# Fitting a nanobody to an S1 motif protein

The surface this nanobody covers combines strands, short helices and loops. It belongs to an S1 motif domain-containing protein from Cyanophyceae. All structures here, and all verdicts on whether binding rises, falls or holds, are computed rather than measured.

Target sequence: MDSTSSENIKSKYKLGQFVLGKVEFHTPFGVFVNIDDSSVKGLIKIPDFLDEGGMSPEMYPEIGTTIGAVVVGYNESNCREVYLSAKPSVLHKALVPLKIPALAS

Starting nanobody (VHH): EVQLVESGGGVVQPGGSLRLSCAASGFTSDFIWMDWYRQAAGIERELIASITVFGGTFYADSVKGRFTISRDNSENTMYLQMNSLRAEDTGLYYCVKLIFTSAEVTDDNYVWGQGTLVTVSS

Structure prediction before any mutation:
């Protein structure tokens, strides 16, 4: 299971890929989200929320909130868990700037 | 639909300050983040500041220490406080909000304002 499931997860959720996750529960070390309303869980650890400053559990997004994050790793011991970063710097690197929109035309 | 309206731009002398506002109007829902971009004549748009739903911030090196992004926790309004302005800060400033309507993120998930002009001149 692990090797085949791990290969499928890594194929579907590539390093550097942007994902949407719904906050499922809070922990003292981070936030678990449900990715794509699936059985795959993402973990955003406390150091992966901010580029600077302190993050504390009281600043966590509410359970049920949808947030964006980037795949930065995999839990090799649990093929249904990926590691995510919500750092603004990581988010901007992962998201290609929009094509030139029809602004101020 | 969601619309973003920037305000607070104007003409200011070097060393001066301005505070830009970005208000969302129409129907608004969850957002991933909000950005300020700027565009000077003949230059690509530059990301200058970002704030996430949980208050994480990012600043371009060119504005770090001079600009502060913030938002009202109870409102869909974002602010950019610009201090110690320089001539190189002149440009059209856009706010951008990333929203989602499905599990797939596309160009349609980015909402751009019309821009507010900042001119720094002596």
């Amino acid at each position: 299971m692990d090797s085949t499931s791990s290969e499928n997860i890594k194929s579907k959720y590539k390093l550097g890929q942007f994902v949407l996750g719904k906050v499922e529960f809070h922990t003292p070390f981070g936030v678990f989200v449900n990715i794509d309303d699936s059985s795959v869980k993402g973990l955003i650890k406390i150091p992966d929320f901010l580029d600077e400053g302190g993050m504390s559990p009281e600043m966590y997004p509410e359970i049920g909130t949808t947030i964006g994050a980037v795949v930065v790793g995999y839990n090799e011991s649990n093929c249904r868990e990926v590691y995510l970063s919500a750092k603004p710097s990581v988010l901007h690197k992962a998201l290609v700037p929009l094509k030139i929109p029809a602004l101020a035309s | 639909e969601v619309q973003l309206v920037e305000s607070g731009g104007g003409v200011v002398q070097p060393g001066g300050s301005l505070r830009l506002s970005c208000a969302a109007s129409g129907f608004t829902s969850d957002f991933i983040w909000m950005d300020w971009y700027r565009q000077a004549a003949g230059i690509e748009r530059e990301l200058i500041a970002s704030i996430t739903v949980f208050g994480g911030t990012f600043y371009a090196d060119s504005v770090k220490g001079r600009f502060t992004i913030s938002r009202d926790n109870s409102e869909n309004t974002m602010y950019l406080q610009m201090n110690s302005l320089r001539a190189e800060d002149t440009g059209l400033y856009y706010c951008v909000k990333l929203i989602f309507t499905s599990a797939e993120v596309t160009d349609d998930n980015y909402v751009w304002g019309q821009g507010t002009l900042v001119t720094v001149s002596s």

Each candidate modifies the template, meaning the best design so far. Substitutions are always in the binder, whose recognition loops are CDR1, CDR2 and CDR3. Numbering is sequential along each chain.

## CDR3 and the tip of CDR2

Q: What does Val105→Met do in CDR3?

A: Predicted binding is essentially unchanged, and the start remains the template. Neither version can be placed reliably on the target, so there are no contacts to compare.

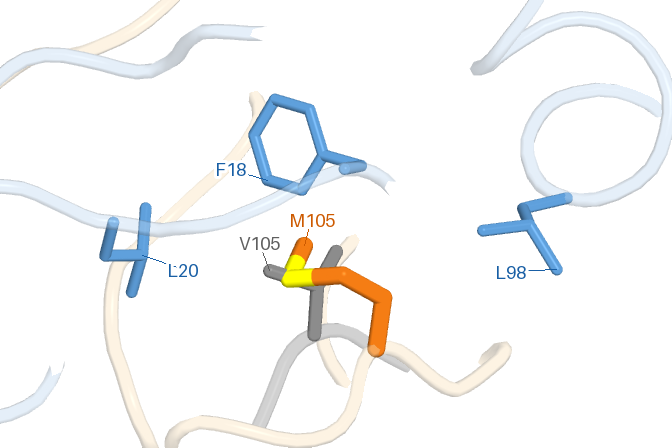
Val105→Met, with the old side chain gray, the new one orange, and target Phe18, Leu20 and Leu98 blue. These views use one predicted model apiece and draw its polar contacts as dashes; the text counts only contacts that most of the models share.

Q: How does Phe100→Pro/Ala103→Asn fare?

A: Predicted binding is far stronger, and this becomes the template. The binder now has a well-defined placement: Pro100 rests against target Phe18 and Leu20, while Asn103 meets target Val19 and hydrogen-bonds to the backbone of Leu20. Proline may stiffen the loop, and an amide suits an exposed strand backbone, but their contributions cannot be separated here.

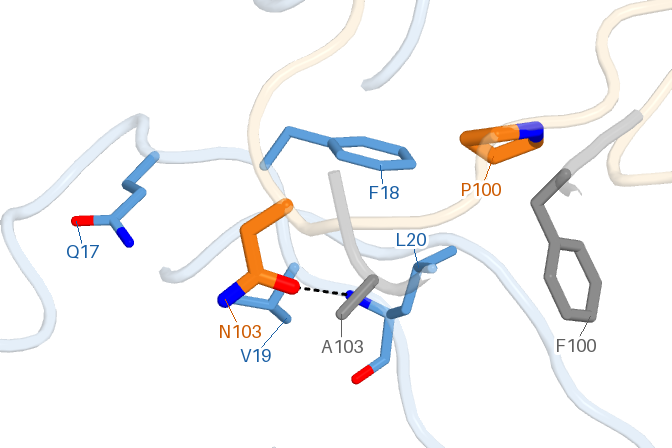
Phe100→Pro/Ala103→Asn beside target Phe18, Val19 and Leu20, with the old binder overlaid on the new pose.

Q: What about Phe54→Tyr/Gly55→Val in CDR2?

A: Computed binding stays about level, so the template stands. Like phenylalanine, Tyr54 contacts target Phe49 and Ala86, and it adds Pro61 and a hydrogen bond to the Ala86 backbone. Binder Val53 gains target Thr65, while Val55 loses glycine's faint contact with target Leu50. The added contacts bring no clear benefit.

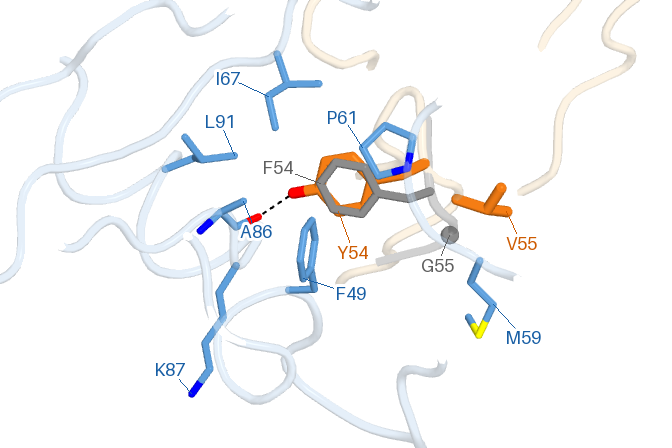
Phe54→Tyr/Gly55→Val with target Phe49, Pro61 and Ala86.

## CDR3 along the target strand

Q: What happens with Pro100→Ile?

A: It is predicted to weaken binding, and proline stays. Ile100 keeps target Leu20 but trades Phe18 for Thr66. Binder Ile32, Arg45 and Asn103 also lose contact with target Gly68, Ile100 and Val19, respectively. Both side chains are nonpolar, so the difference may lie in how proline shapes the loop.

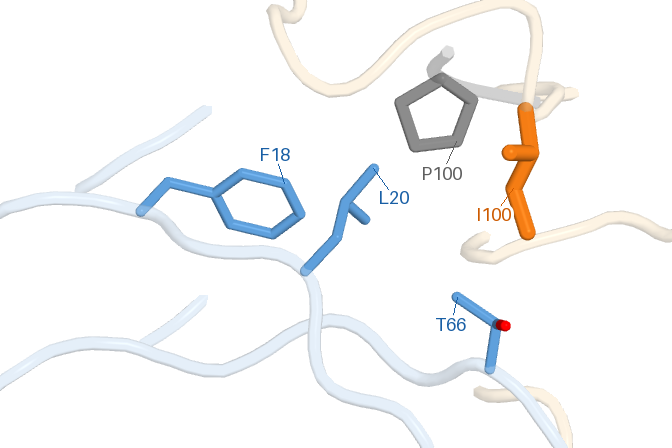
Pro100→Ile with target Phe18, Leu20 and Thr66.

Q: How does Val105→Met behave on the current template?

A: Computed binding goes down, so valine is retained. Val105 spans target Phe18 and Leu95, whereas methionine keeps only Phe18. Binder Pro100 loses target Leu20, and binder Asn103 loses both its packing and its hydrogen bond to the strand. The longer side chain may nudge the loop out of position.

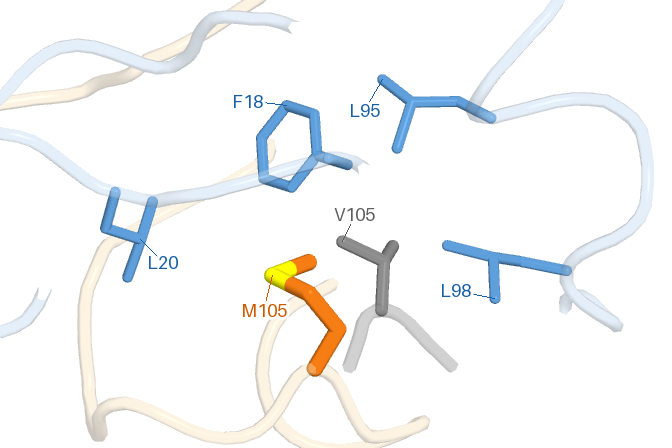
Val105→Met with target Phe18, Leu20 and Leu95.

Q: And the combination Val105→Met/Asp107→Val?

A: Predicted binding is about the same as the template's, and neither substitution is kept. Met105 holds target Phe18 and exchanges Leu95 for Leu20. Val107 settles against target Leu98, which aspartate only grazes. Elsewhere, binder Asp35 gains a salt bridge to target Lys99, while binder Arg45 loses target Ile100. Since methionine alone is unfavorable on this template, Val107 appears to compensate.

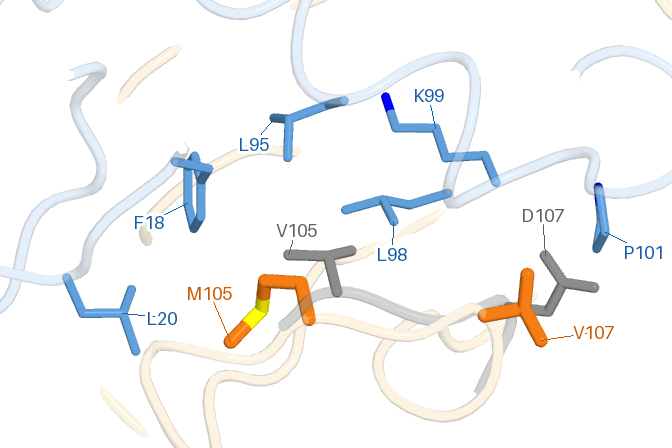
Val105→Met/Asp107→Val with target Phe18, Leu20, Leu98 and Lys99.

Q: What follows from Leu98→Asn/Pro100→Tyr?

A: Predicted binding is far weaker, and the template holds. Binder Leu98 lightly touches target Leu95 and Pro100 sits on the target strand, but the candidate has no dependable placement at all. The same is true of the designs carrying Phe100, suggesting that a large ring fits poorly there, although Asn98 may share the blame.

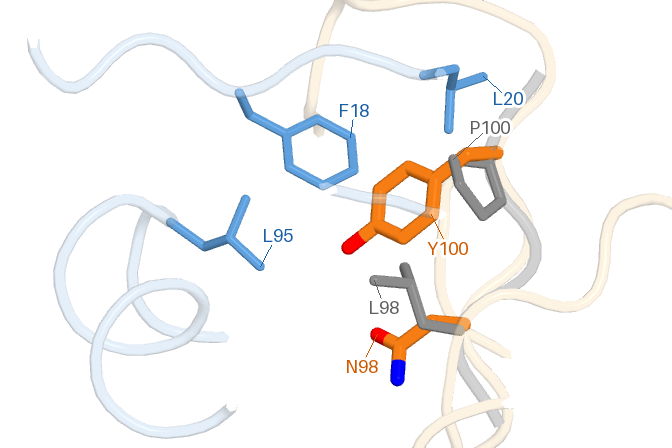
Leu98→Asn/Pro100→Tyr with target Phe18, Leu20 and Leu95.

## Around the target helix

Q: What is the effect of Trp33→Phe in CDR1?

A: The substitution is computed to be favorable and joins the template. Both rings contact target Leu91, His92 and Leu95, but binder Asp35 now hydrogen-bonds to target His92. The smaller ring may preserve the nonpolar fit while letting this polar pair meet.

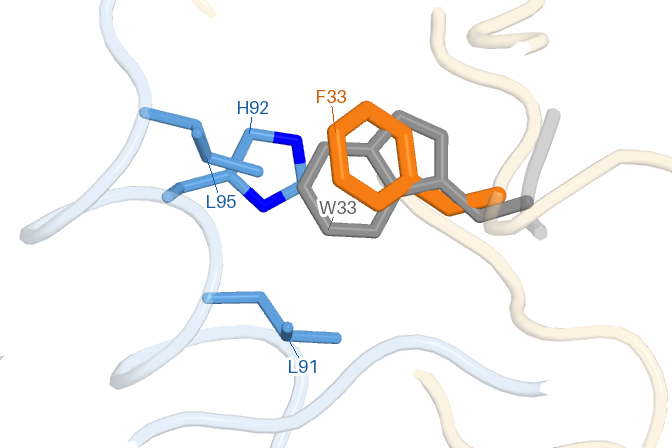
Trp33→Phe with target Leu91, His92 and Leu95.

Q: How does Ser50→Arg compare?

A: Predicted binding is reduced, so serine stays. Ser50 skims target Pro88 and His92, and arginine skims only His92. Binder Phe33 and Asp35 lose their hold on that histidine, and binder Phe58 loses target Pro88. A long, charged side chain probably crowds its neighbors at the helix.

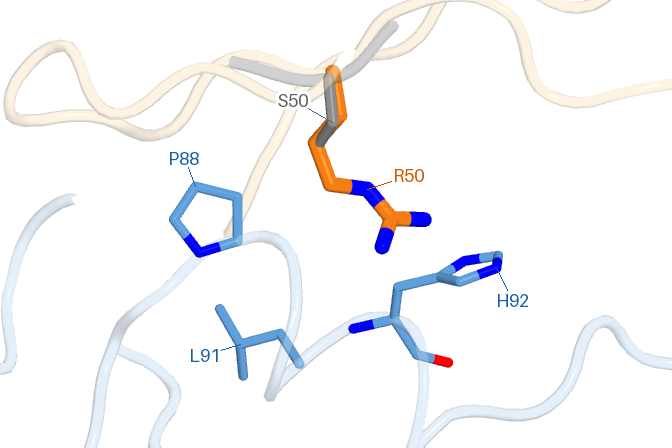
Ser50→Arg with target Pro88, Leu91 and His92.

## CDR2 and the base of CDR3

Q: What does Thr52→Ile/Leu98→Pro do?

A: Computed binding drops sharply, and the pair is set aside. Position 52 contacts target Pro88 either way, while Pro98 gives up leucine's slight touch on target Leu95. Binder Ile32 loses target Leu20 and Ile67, and binder Phe54 loses target Ala86, though binder Phe31 picks up target Ile67. Proline may distort the base of CDR3, but its effect is not isolated.

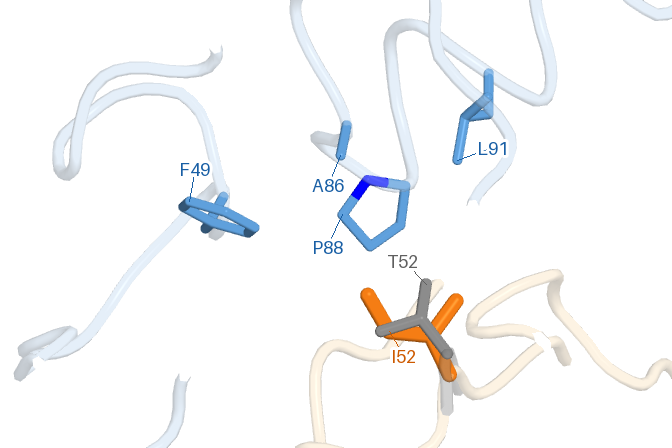
Thr52→Ile with target Phe49, Ala86 and Pro88.

Q: Where does Val53→Asn/Leu98→Phe lead?

A: The pair is predicted to strengthen binding, and both substitutions are carried forward. Where Val53 only brushes target Ile67, Asn53 hydrogen-bonds to the backbone of target Thr66. Phe98 lies against target Phe18 and Leu95, plausibly filling nonpolar space that leucine leaves open. Binder Ile32 also gains target Thr66, and binder Phe54 swaps target Leu50 for Met55. Either substitution, or both, could be responsible.

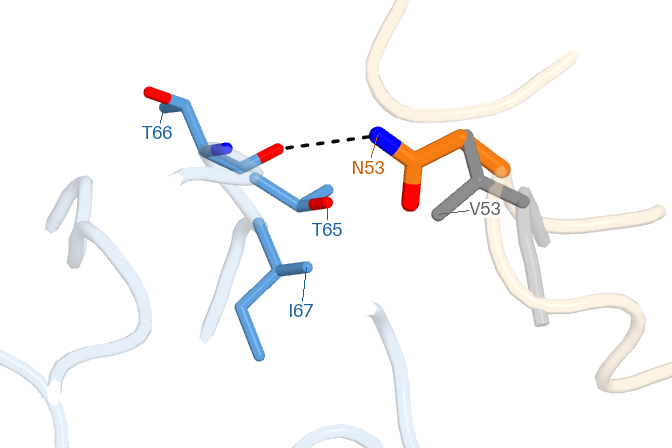
Val53→Asn with target Thr65, Thr66 and Ile67.

Q: What comes of Phe54→Asp/Thr57→Asp?

A: Predicted binding is weaker, leaving the template in place. Phe54 nestles among target Phe49, Met55, Pro61 and Ala86, of which aspartate retains only Pro61. Position 57 stays marginally in touch with target Asp51 and Pro88, and binder Phe33 loses target Leu91. Replacing a ring with a charge in a nonpolar pocket is a likely cost, and Asp57 may also repel target Asp51.

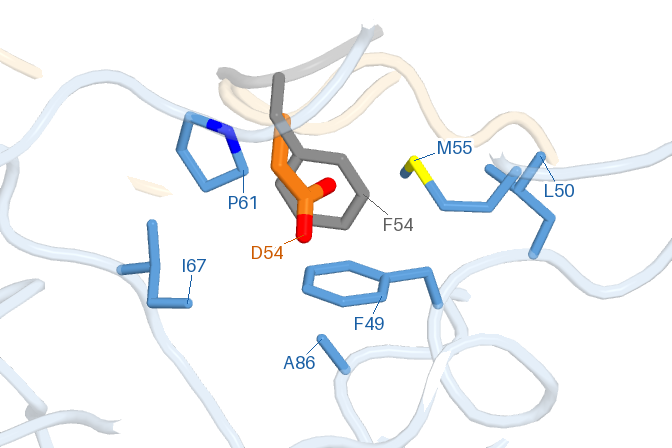
Phe54→Asp with target Phe49, Met55, Pro61 and Ala86.

## CDR1, its neighboring loops and the target's tail

Q: How does Asp35→Tyr/Tyr110→Phe turn out?

A: It is computed to be unfavorable and is not adopted. Tyr35 replaces the hydrogen bond to target His92 with a glancing contact on Leu95. Phe110 engages target Leu98, where tyrosine only skirts Leu95 and Val96. Binder Phe58 gains target His92, but binder Ile32 and Phe54 lose target Gly68 and Met55, respectively. The missing hydrogen bond is a plausible cause.

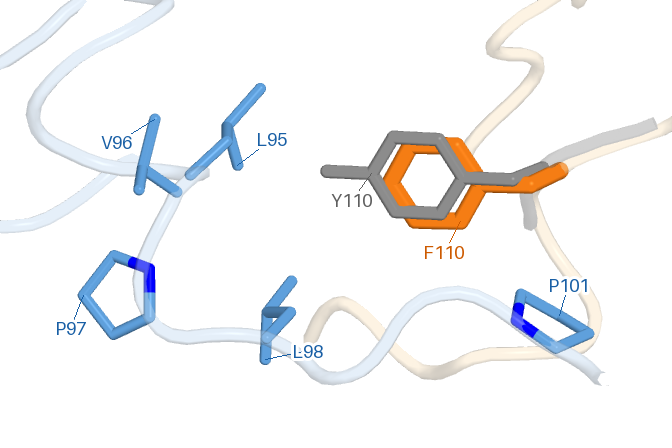
Tyr110→Phe with target Leu95, Val96 and Leu98.

Q: What about Ile32→Tyr/Asn103→Arg?

A: Predicted binding is greatly reduced, and the template is kept. There, Ile32 fits among target Leu20, Thr66, Ile67 and Gly68, while Asn103 touches target Val19 and hydrogen-bonds to Asp36 and the Leu20 backbone. The candidate cannot be positioned with confidence. Either larger side chain might obstruct the approach to the strands.

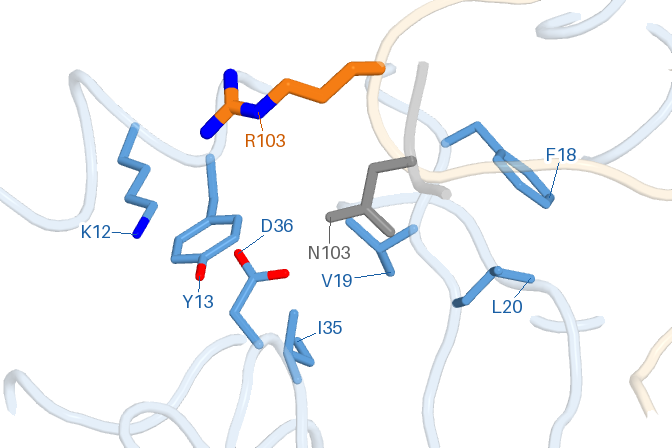
Asn103→Arg near target Val19, Leu20 and Asp36, with the candidate overlaid on the template's pose.

Q: What is the result of Asp107→Glu/Tyr110→Phe?

A: Predicted binding is effectively unchanged, and the template stays. Glu107 reaches target Pro101, whereas aspartate only grazes Pro97 and Lys99. Position 110 remains loosely engaged. Binder Arg45 adds hydrogen bonds to the backbone of target Ile100 and Pro101, and binder Trp112 meets target Leu103. The contacts do not explain why these gains yield so little.

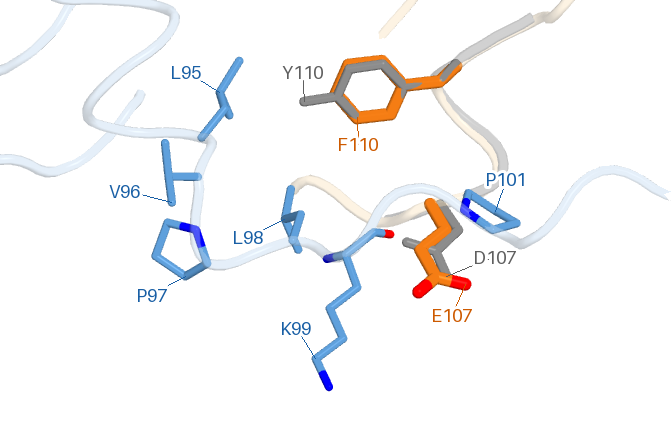
Asp107→Glu/Tyr110→Phe with target Leu95, Leu98, Lys99 and Pro101.

Q: How does Ile32→Asn/Phe54→Met fare?

A: Computed binding falls steeply, and neither substitution is kept. Asn32 sustains none of isoleucine's strand contacts. Met54 keeps target Phe49 and Pro61 and adds Ile67, but loses Met55 and Ala86. Binder Asp30 and Phe31 now meet the strand from target Thr66 to Gly68, while binder Asn53 loses its hydrogen bond and Phe58 leaves target Pro88. This suggests that CDR1 slips, though either substitution could contribute.

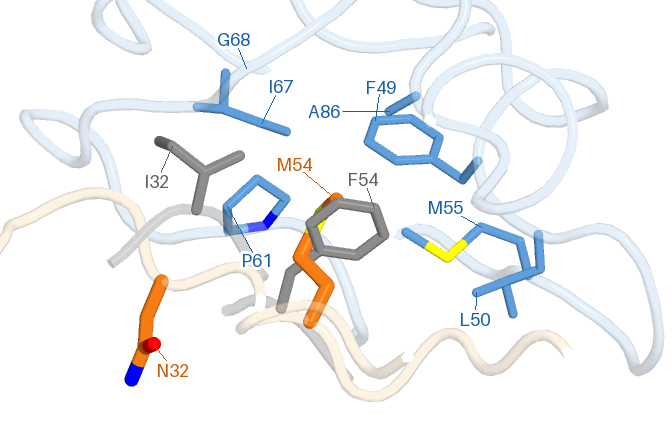
Ile32→Asn/Phe54→Met with target Phe49, Pro61, Ile67 and Gly68.

## The whole interface

The best design carries Trp33→Phe/Val53→Asn/Leu98→Phe/Phe100→Pro/Ala103→Asn. Its predicted binding is far stronger than the start's, and its interface is modeled with confidence.

Best sequence: EVQLVESGGGVVQPGGSLRLSCAASGFTSDFIFMDWYRQAAGIERELIASITNFGGTFYADSVKGRFTISRDNSENTMYLQMNSLRAEDTGLYYCVKFIPTSNEVTDDNYVWGQGTLVTVSS

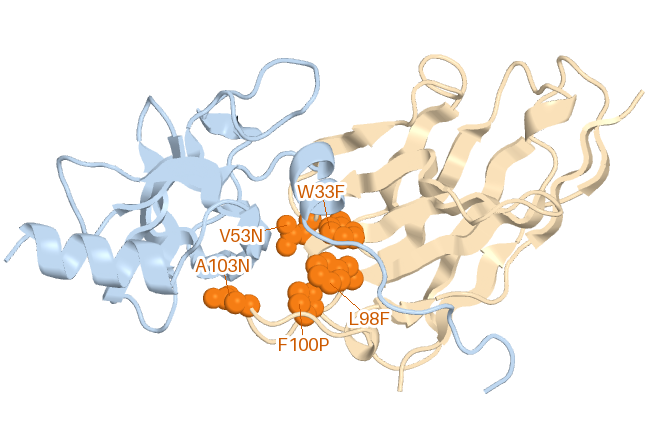
The whole complex, with the target pale blue, the binder pale orange and side chains that differ from the start as orange spheres.

The predictions favor closely fitted nonpolar side chains, supported by short polar ones. On the target patch formed by Phe18, Leu20 and Leu95, that means aromatic Phe98, rigid Pro100 and compact Val105 in the binder, with branched Ile32 against the strands. Binder position 54 appears to suit an aromatic ring beside target Phe49 and Pro61. At the helix, binder position 33 does better with phenylalanine than tryptophan, and Phe58 covers target Pro88.

Among the binder's polar residues, Asn53 and Asn103 hydrogen-bond to strand backbone, Asp35 pairs with target His92, and framework Lys64 forms a salt bridge with target Glu52.

The predictions disfavor arginine at binder position 50, isoleucine at 100 and, in the docked loop, methionine alone at 105. Paired substitutions also caution against bulky or polar residues at 32, aspartate at 54, proline or asparagine at 98, and large side chains at 35, 100 or 103. Extra contacts with the target's tail bring no clear predicted gain, so preserving the fit at the strands and helix comes first.